Scientist: The target is a TPM domain-containing protein from Pseudomonadota, with this sequence: MRIFLLTLFLLTPAFYAQANTELPDKSQKPIERVVLQSQTTDEVPSIDQAHSLIADYRADPVSDAGARALSKLITFAEKSDSVKVVLKMKDMPWREDDRVTVGINKFVLAAYIIGSIDSELKESSYEKARCSGMSEIISSLNKLKDRIDEVQYDIVLEDINKANNDGKCDLSGI

The starting nanobody is: QVQLQESGGGLVQPGGSLRLSCAASGTGFLSDNMGWYRQAPGKERELVASIMSGFILLYAESVEGRFTISRDNVKNTLYLQMNSLKPEDTAMYYCRDYDTGSWGQGTQVTVSS

In silico complex, binder last:
């Protein structure tokens, strides 16, 4: 019952807005402060700046600098019309799991989006963007290993392995 | 608020195609956060596809690879291209603007042999 409600709730823009302002983090881990909202500015990053922002995000995804880079990358994707990110519900089973908090869901979604953007800037390919998105989730979670609830970490990693059951993505070196 | 009107539904054979449109009318514009839902008789309304923040495309598993959501900002119109239609796609289809909470009145899609 709760898994069914979280899946529908997590996939709407209203959920993203509310998750930034209203839902408490029960785990007391700091990761739930990652924000998936663009800055309301006139400045739209160039493609070259988007590459630099991806590097800034990756350096520390949960830092203030990483959060600013993420916000600017969302603005780039929103306004530049340079990329589209395709999400398929089967690739993110943890969104239906009551044990995965809103904050972790937002964090892994942001990581998937960043990895997808990076791939789409190089080549328009859903399969490559999917693999890059999954890789980004693993890499970002590993940088937060000491700061994220171990149960949620394990659920997301197991679900990524299930989503990659065809073995088309090489996720072994992450 | 945005007034939404769907069109493009109809009766089609299995394997056929339809393109649904959702236009904003009056003084409103479509937001960057739009979705398509469907409701079959006796079932709950379910998400089919959405576009979030103008660049994030999400598809329900039942329609992936067959349906494509898109938007034309010049025409202020949201589209759902539906290919390889199956009888289980038979439903009333609704567009939604997530920012305003508005729904269209729906357009019927019937897939029958």
């Amino acid at each position: 019952m709760r898994i069914f409600l979280l899946t529908l709730f997590l996939l709407t823009p209203a959920f993203y807005a509310q998750a930034n302002t209203e839902l408490p983090d029960k785990s007391q881990k700091p990761i739930e402060r990652v924000v998936l909202q663009s800055q309301t500015t006139d400045e739209v990053p160039s493609i070259d700046q988007a590459h630099s922002l991806i590097a800034d995000y990756r350096a520390d995804p949960v830092s203030d600098a990483g959060a600013r880079a993420l916000s600017k990358l969302i603005t780039f994707a929103e306004k530049s019309d340079s990329v589209k990110v395709v999400l398929k519900m089967k690739d993110m089973p943890w969104r239906e799991d009551d044990r995965v908090t809103v904050g972790i869901n937002k964090f892994v979604l942001a990581a998937y989006i960043i990895g997808s953007i990076d791939s789409e800037l190089k080549e328009s390919s859903y399969e490559k963007a999917r693999c890059s998105g999954m890789s980004e989730i693993i890499s970002s979670l590993n940088k937060l290993k000491d700061r994220i609830d171990e149960v949620q970490y394990d659920i997301v990693l197991e679900d990524i392995n299930k989503a990659n059951n065809d073995g088309k993505c090489d996720l072994s070196g992450i | 608020q945005v007034q939404l009107q769907e069109s493009g539904g109809g009766l089609v054979q299995p394997g056929g195609s339809l393109r649904l449109s959702c236009a904003a009318s009056g003084t409103g514009f479509l937001s960057d956060n739009m979705g398509w839902y469907r409701q079959a008789p006796g079932k709950e309304r379910e998400l089919v596809a959405s576009i979030m923040s103008g660049f994030i495309l999400l598809y329900a598993e039942s329609v992936e690879g067959r349906f494509t959501i898109s938007r034309d900002n010049v025409k202020n119109t949201l589209y759902l291209q539906m290919n390889s239609l199956k009888p289980e796609d038979t439903a009333m289809y609704y567009c939604r603007d997530y920012d305003t909470g508005s729904w269209g009145q729906g357009t019927q899609v019937t897939v029958s042999s």

All structures and binding effects here are predicted by computation rather than measured.

What does Tyr59Trp do, numbering the nanobody sequentially?

Colleague: Tyr59, in CDR2, rests against the target's Val86 and forms a backbone hydrogen bond with its Leu87. The variant greatly underperforms the parent sequence, our best design so far, in silico. No reliable binding pose emerges, perhaps because the larger ring disturbs that backbone pairing.

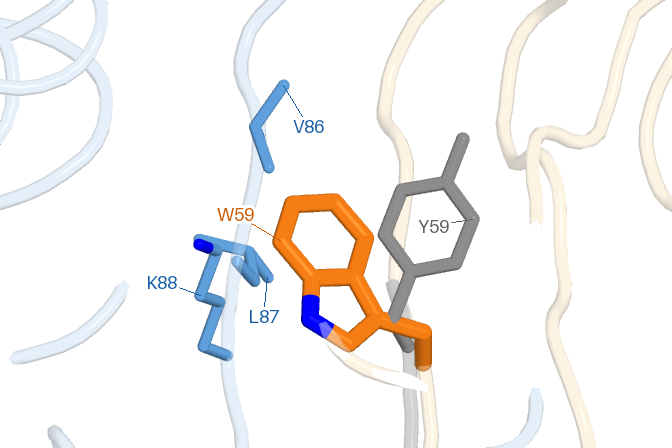
Tyr59Trp on the parent's pose near Val86, Leu87 and Lys88, with the old side chain gray, the new one orange and target residues blue. Each close-up shows one of several predicted models, with close polar atoms joined by dashes; a bond that most other predictions lack is treated as absent in the text.

Scientist: What about Ser53Tyr, also in CDR2?

Colleague: Ser53 sits against the target's Glu78. In silico, this variant underperforms by a wide margin and has no dependable pose. A rigid aromatic ring may be hard to accommodate there.

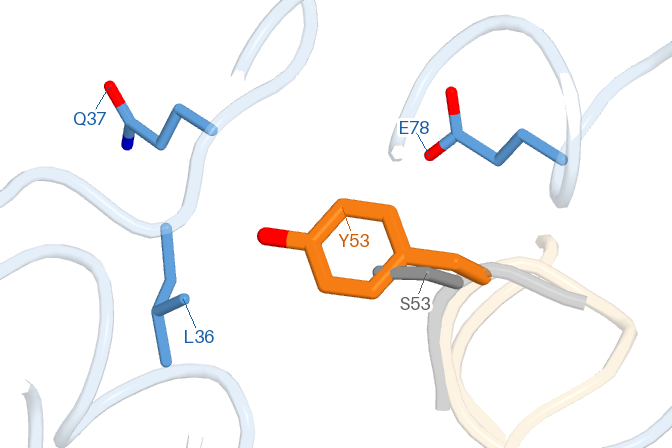
Ser53Tyr on the parent's pose, with the target's Leu36, Gln37 and Glu78.

Scientist: How does Leu57Arg fare?

Colleague: Leu57, in CDR2, hydrogen-bonds backbone to backbone with the target's Val85 and Leu87 while leaning on Val86. The mutation underperforms badly in silico, leaving the pose uncertain. A charged, flexible side chain is probably a poor partner for that nonpolar valine.

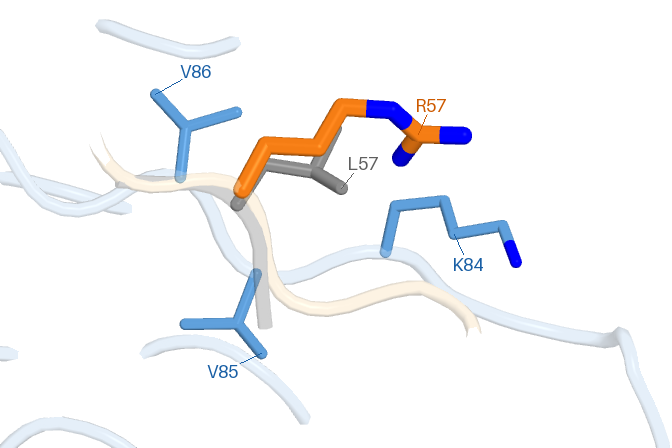
Leu57Arg on the parent's pose, beside the target's Lys84, Val85 and Val86.

Scientist: And Asn33Arg, in CDR1?

Colleague: Asn33 has no consistent contact with the target. The variant underperforms in silico. Arginine only grazes the target's Leu8, Leu10 and Leu11, and the pose shifts, with the binder's Phe55 gaining contact with Lys84 but losing Ile113. Those leucines offer a charge little, and the shift may cost useful packing.

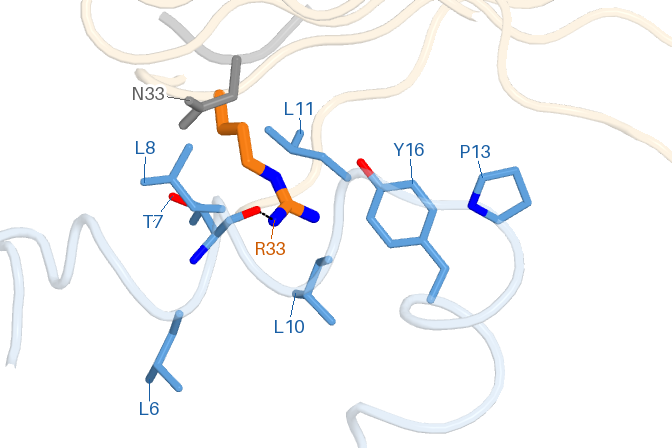
Asn33Arg with the target's Leu8, Leu10, Leu11 and nearby residues.

Scientist: What happens with Asn33Phe?

Colleague: This puts an aromatic ring in place of the same noncontacting asparagine. It heavily underperforms in silico, and no trustworthy complex forms. The contacts don't explain why, though Asn33 might support the binder's own loop shape.

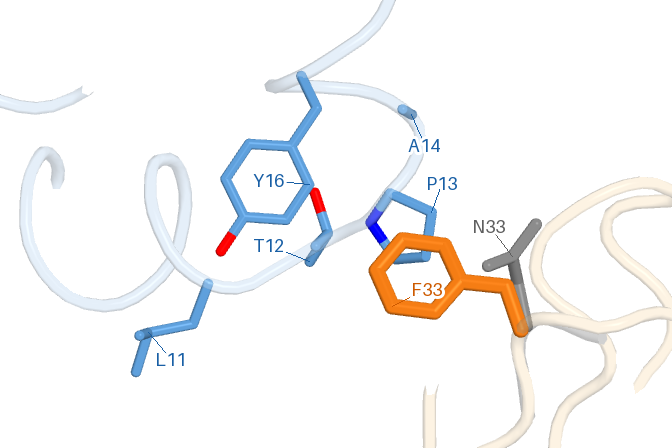
Asn33Phe on the parent's pose, near the target's Leu11, Pro13 and Tyr16.

Scientist: How about Leu57Pro?

Colleague: Leu57 pairs its backbone with the target's Val85 and Leu87. With proline, the design underperforms severely in silico and lacks a credible pose. Proline has no amide hydrogen to donate and constrains the backbone, so it likely breaks the strand pairing.

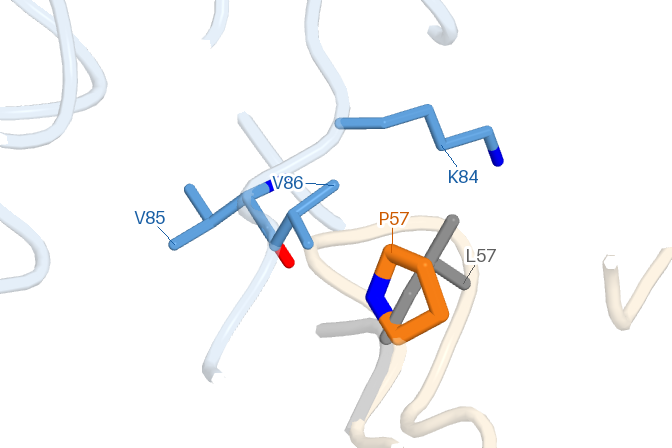
Leu57Pro on the parent's pose, alongside the target's Lys84, Val85 and Val86.

Scientist: What is the effect of Phe55Ile?

Colleague: Phe55, in CDR2, nestles among the target's Ile74, Ala77, Glu78, Val85 and Ile113, and makes a backbone hydrogen bond with Val85. The variant substantially underperforms in silico, with no convincing placement. Isoleucine is hydrophobic too, but its smaller, branched shape presumably cannot fill the space as the flat ring does.

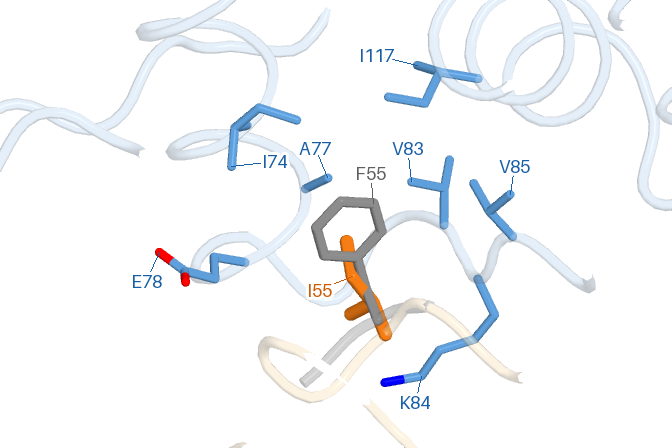
Phe55Ile on the parent's pose, among target residues including Ile74, Ala77, Glu78 and Val85.

Scientist: And Ser53Leu?

Colleague: Here leucine replaces the serine touching the target's Glu78. In silico it underperforms sharply, and the pose is unreliable. A purely nonpolar group may be unwelcome beside a carboxylate, which it can shield from water without offering a hydrogen bond.

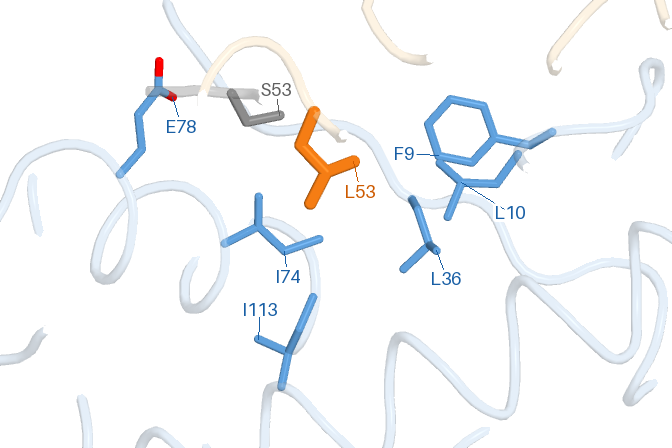
Ser53Leu with target residues including Leu36, Ile74 and Glu78.

Scientist: What does Leu57Tyr give?

Colleague: The leucine covers the target's Val86 and pairs with Val85 and Leu87. This variant roughly matches the parent sequence in silico, so the parent stays. Tyrosine preserves the backbone bonds and lies against both Val86 and Lys84. The pose moves, and the binder's Tyr59 gains a backbone hydrogen bond to the target's Met89. The ring seems to supply enough nonpolar surface to stand in for leucine.

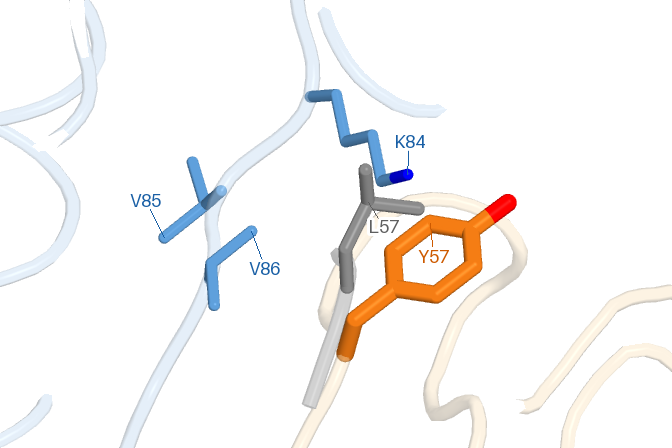
Leu57Tyr next to the target's Lys84, Val85 and Val86.

Scientist: How does Ser53Asn compare?

Colleague: It swaps the serine beside the target's Glu78 for a somewhat larger polar residue. The variant falls far short, underperforming in silico without a well-defined pose. Polarity alone apparently isn't enough here, and the contacts give no further explanation.

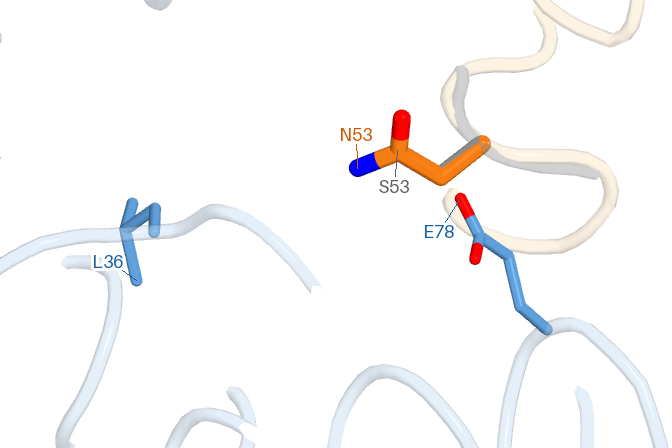
Ser53Asn on the parent's pose, near the target's Leu36 and Glu78.

Scientist: What about Tyr59Asp?

Colleague: Tyr59 contacts the target's Val86 and bonds to the backbone of Leu87. Aspartate underperforms by a long way in silico, giving no reliable complex. It puts a charge where a ring met a nonpolar side chain. Since tryptophan also fares poorly, the position probably depends on tyrosine's size as well as its ring.

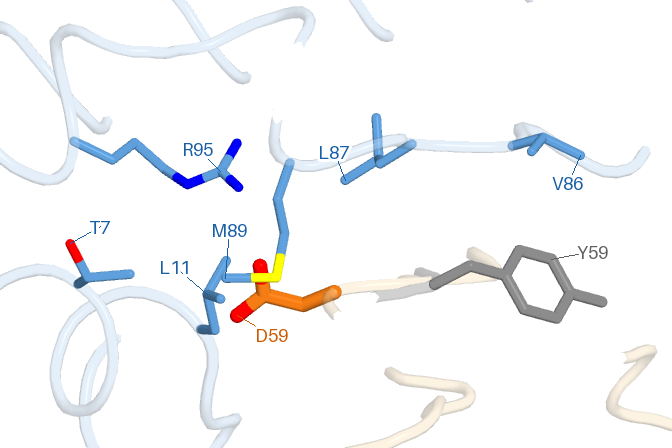
Tyr59Asp on the parent's pose, with target residues including Val86, Leu87 and Met89.

Scientist: And Leu57Val?

Colleague: This shortens the side chain resting on the target's Val86. In silico the variant greatly underperforms, and its placement is uncertain. Valine generally suits strands, but it may lack the reach to cover Val86 as leucine and tyrosine do.

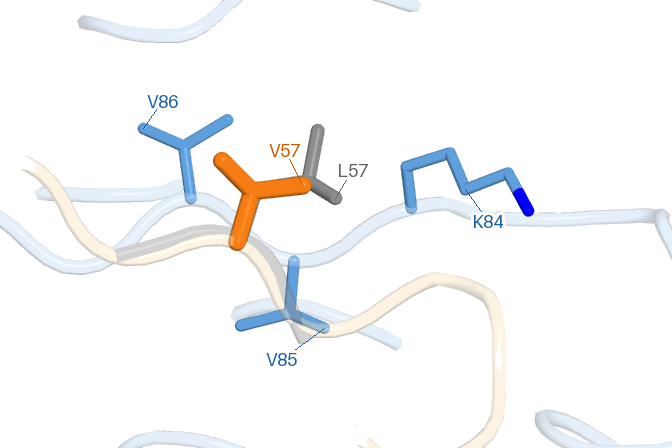
Leu57Val on the parent's pose, by the target's Lys84, Val85 and Val86.

Scientist: What happens with Leu57Gln?

Colleague: The leucine against the target's Val86 becomes a polar residue of similar size. It underperforms drastically in silico, with no dependable pose. Together with the arginine result, this suggests that reach needs to come with a broad nonpolar surface.

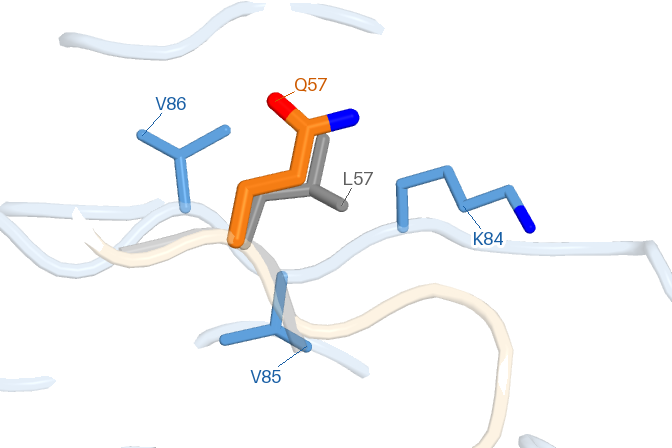
Leu57Gln on the parent's pose, facing the target's Lys84, Val85 and Val86.

Scientist: How does Asn33Leu do?

Colleague: Asn33 makes no lasting target contact in the parent sequence. The variant underperforms heavily in silico and yields no credible pose. As with phenylalanine, the interface offers no direct reason.

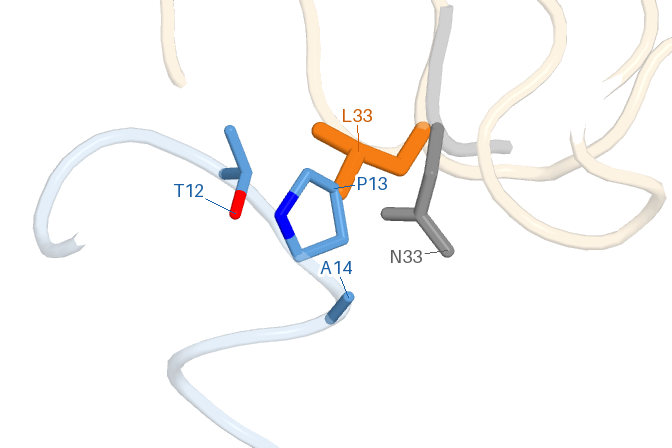
Asn33Leu on the parent's pose, near the target's Thr12, Pro13 and Ala14.

Scientist: And Ser53Arg?

Colleague: The serine simply rests on the target's Glu78. This variant outperforms in silico and becomes the parent sequence. In a shifted pose, arginine keeps that contact, forms a salt bridge with Glu78 and hydrogen-bonds to the target's Ser38. Its flexible chain and positive charge likely complement the glutamate in a way tyrosine, leucine and asparagine cannot.

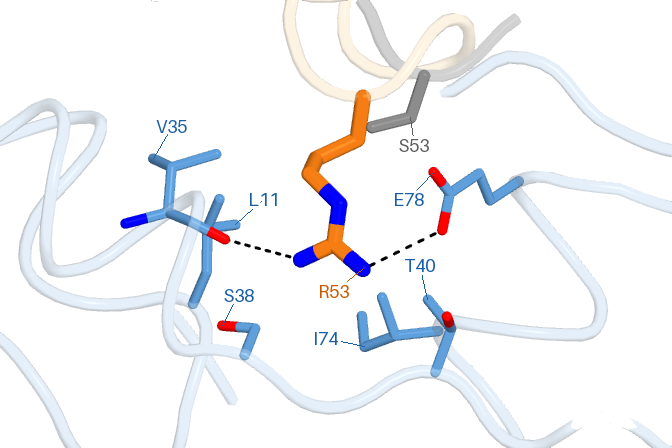
Ser53Arg with target residues including Ser38, Ile74 and Glu78.

Scientist: What does Asp99Met do on that background?

Colleague: Asp99, in CDR3, has no stable contact with the target. The variant outperforms the parent sequence in silico, so Met99 is carried forward with Arg53. Methionine makes no stable contact either, which leaves the gain unexplained. An indirect effect on the loop or on overall charge is possible.

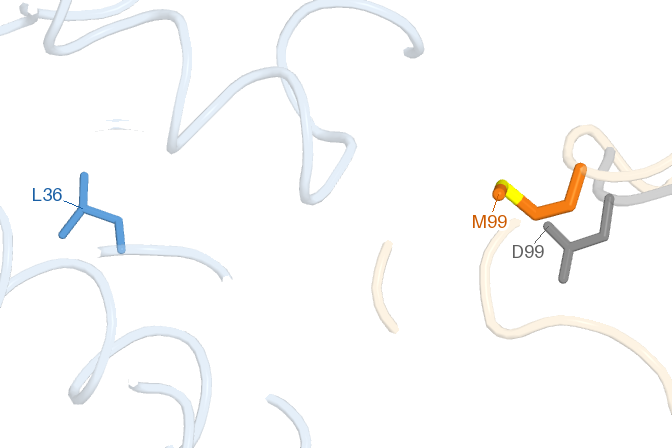
Asp99Met with the target's Leu36.

Scientist: What about Asn33Leu with Arg53 and Met99 in place?

Colleague: Asn33 still has no steady partner on the target. In silico the mutation again underperforms by a large margin, with no reliable pose. Seeing this on both backgrounds suggests that asparagine has an indirect role, which the contacts don't reveal.

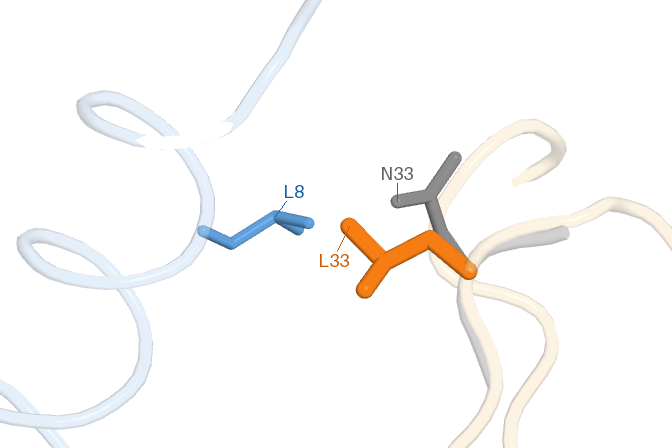
Asn33Leu on the updated parent's pose, near the target's Leu8.

Scientist: And Leu57Ala?

Colleague: Leu57 continues to pair with the target's Val85 and Leu87 and to cover Val86. The variant underperforms severely in silico. Alanine retains the backbone bonds but loses the Val86 contact, the pose shifts, and the binder's Gly54 loses its backbone hydrogen bond to the target's Lys84. Strand pairing seems to need side-chain packing to hold it in place.

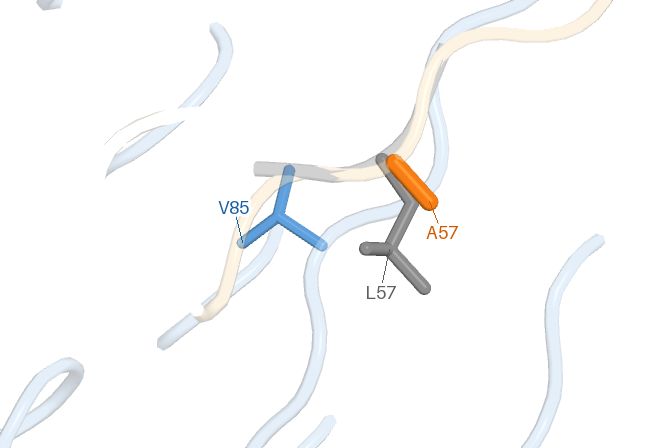
Leu57Ala with the target's Val85, showing the old binder laid onto the new pose.

Scientist: Which design is best overall?

Colleague: The one carrying Ser53Arg and Asp99Met. It far outperforms the starting nanobody in silico, and its interface is predicted with confidence. Its sequence is: QVQLQESGGGLVQPGGSLRLSCAASGTGFLSDNMGWYRQAPGKERELVASIMRGFILLYAESVEGRFTISRDNVKNTLYLQMNSLKPEDTAMYYCRDYMTGSWGQGTQVTVSS

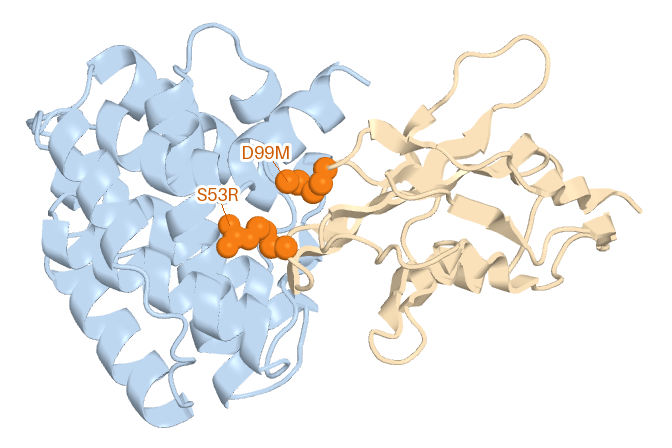
The final complex, with the target pale blue, the binder pale orange and the side chains at Ser53Arg and Asp99Met as orange spheres.

Scientist: What does this target want from a binder?

Colleague: The predictions favor a CDR2 that pairs backbone to backbone with the target's strand from Val85 to Leu87, supported by nonpolar side chains. Binder position 55 suits phenylalanine, wedged between that strand and the helical residues Ile74, Ala77, Glu78 and Ile113. Position 57 suits leucine or tyrosine over Val86, and position 59 suits tyrosine against the same valine. Position 53 does best with arginine, which in the final model bridges to Glu78 and lies against Leu11, Tyr16 and Ile74, though the Ser38 bond is no longer seen.

Other modelled contacts are untested by mutation. The binder's Gly54 bonds to Lys84, Ile56 and Leu58 meet Leu87, and framework Glu64 forms salt bridges with Lys88 and Lys90. Its Tyr37, Leu47, Met52 and Tyr98 cover the target's hydrophobic N-terminal helix, although contacts in that region differ from those at the start.

The predictions also favor Asn33 and Met99, for reasons the contacts leave open. They argue against proline, short side chains, glutamine or arginine at 57, isoleucine at 55, tryptophan or aspartate at 59, and tyrosine, leucine or asparagine at 53.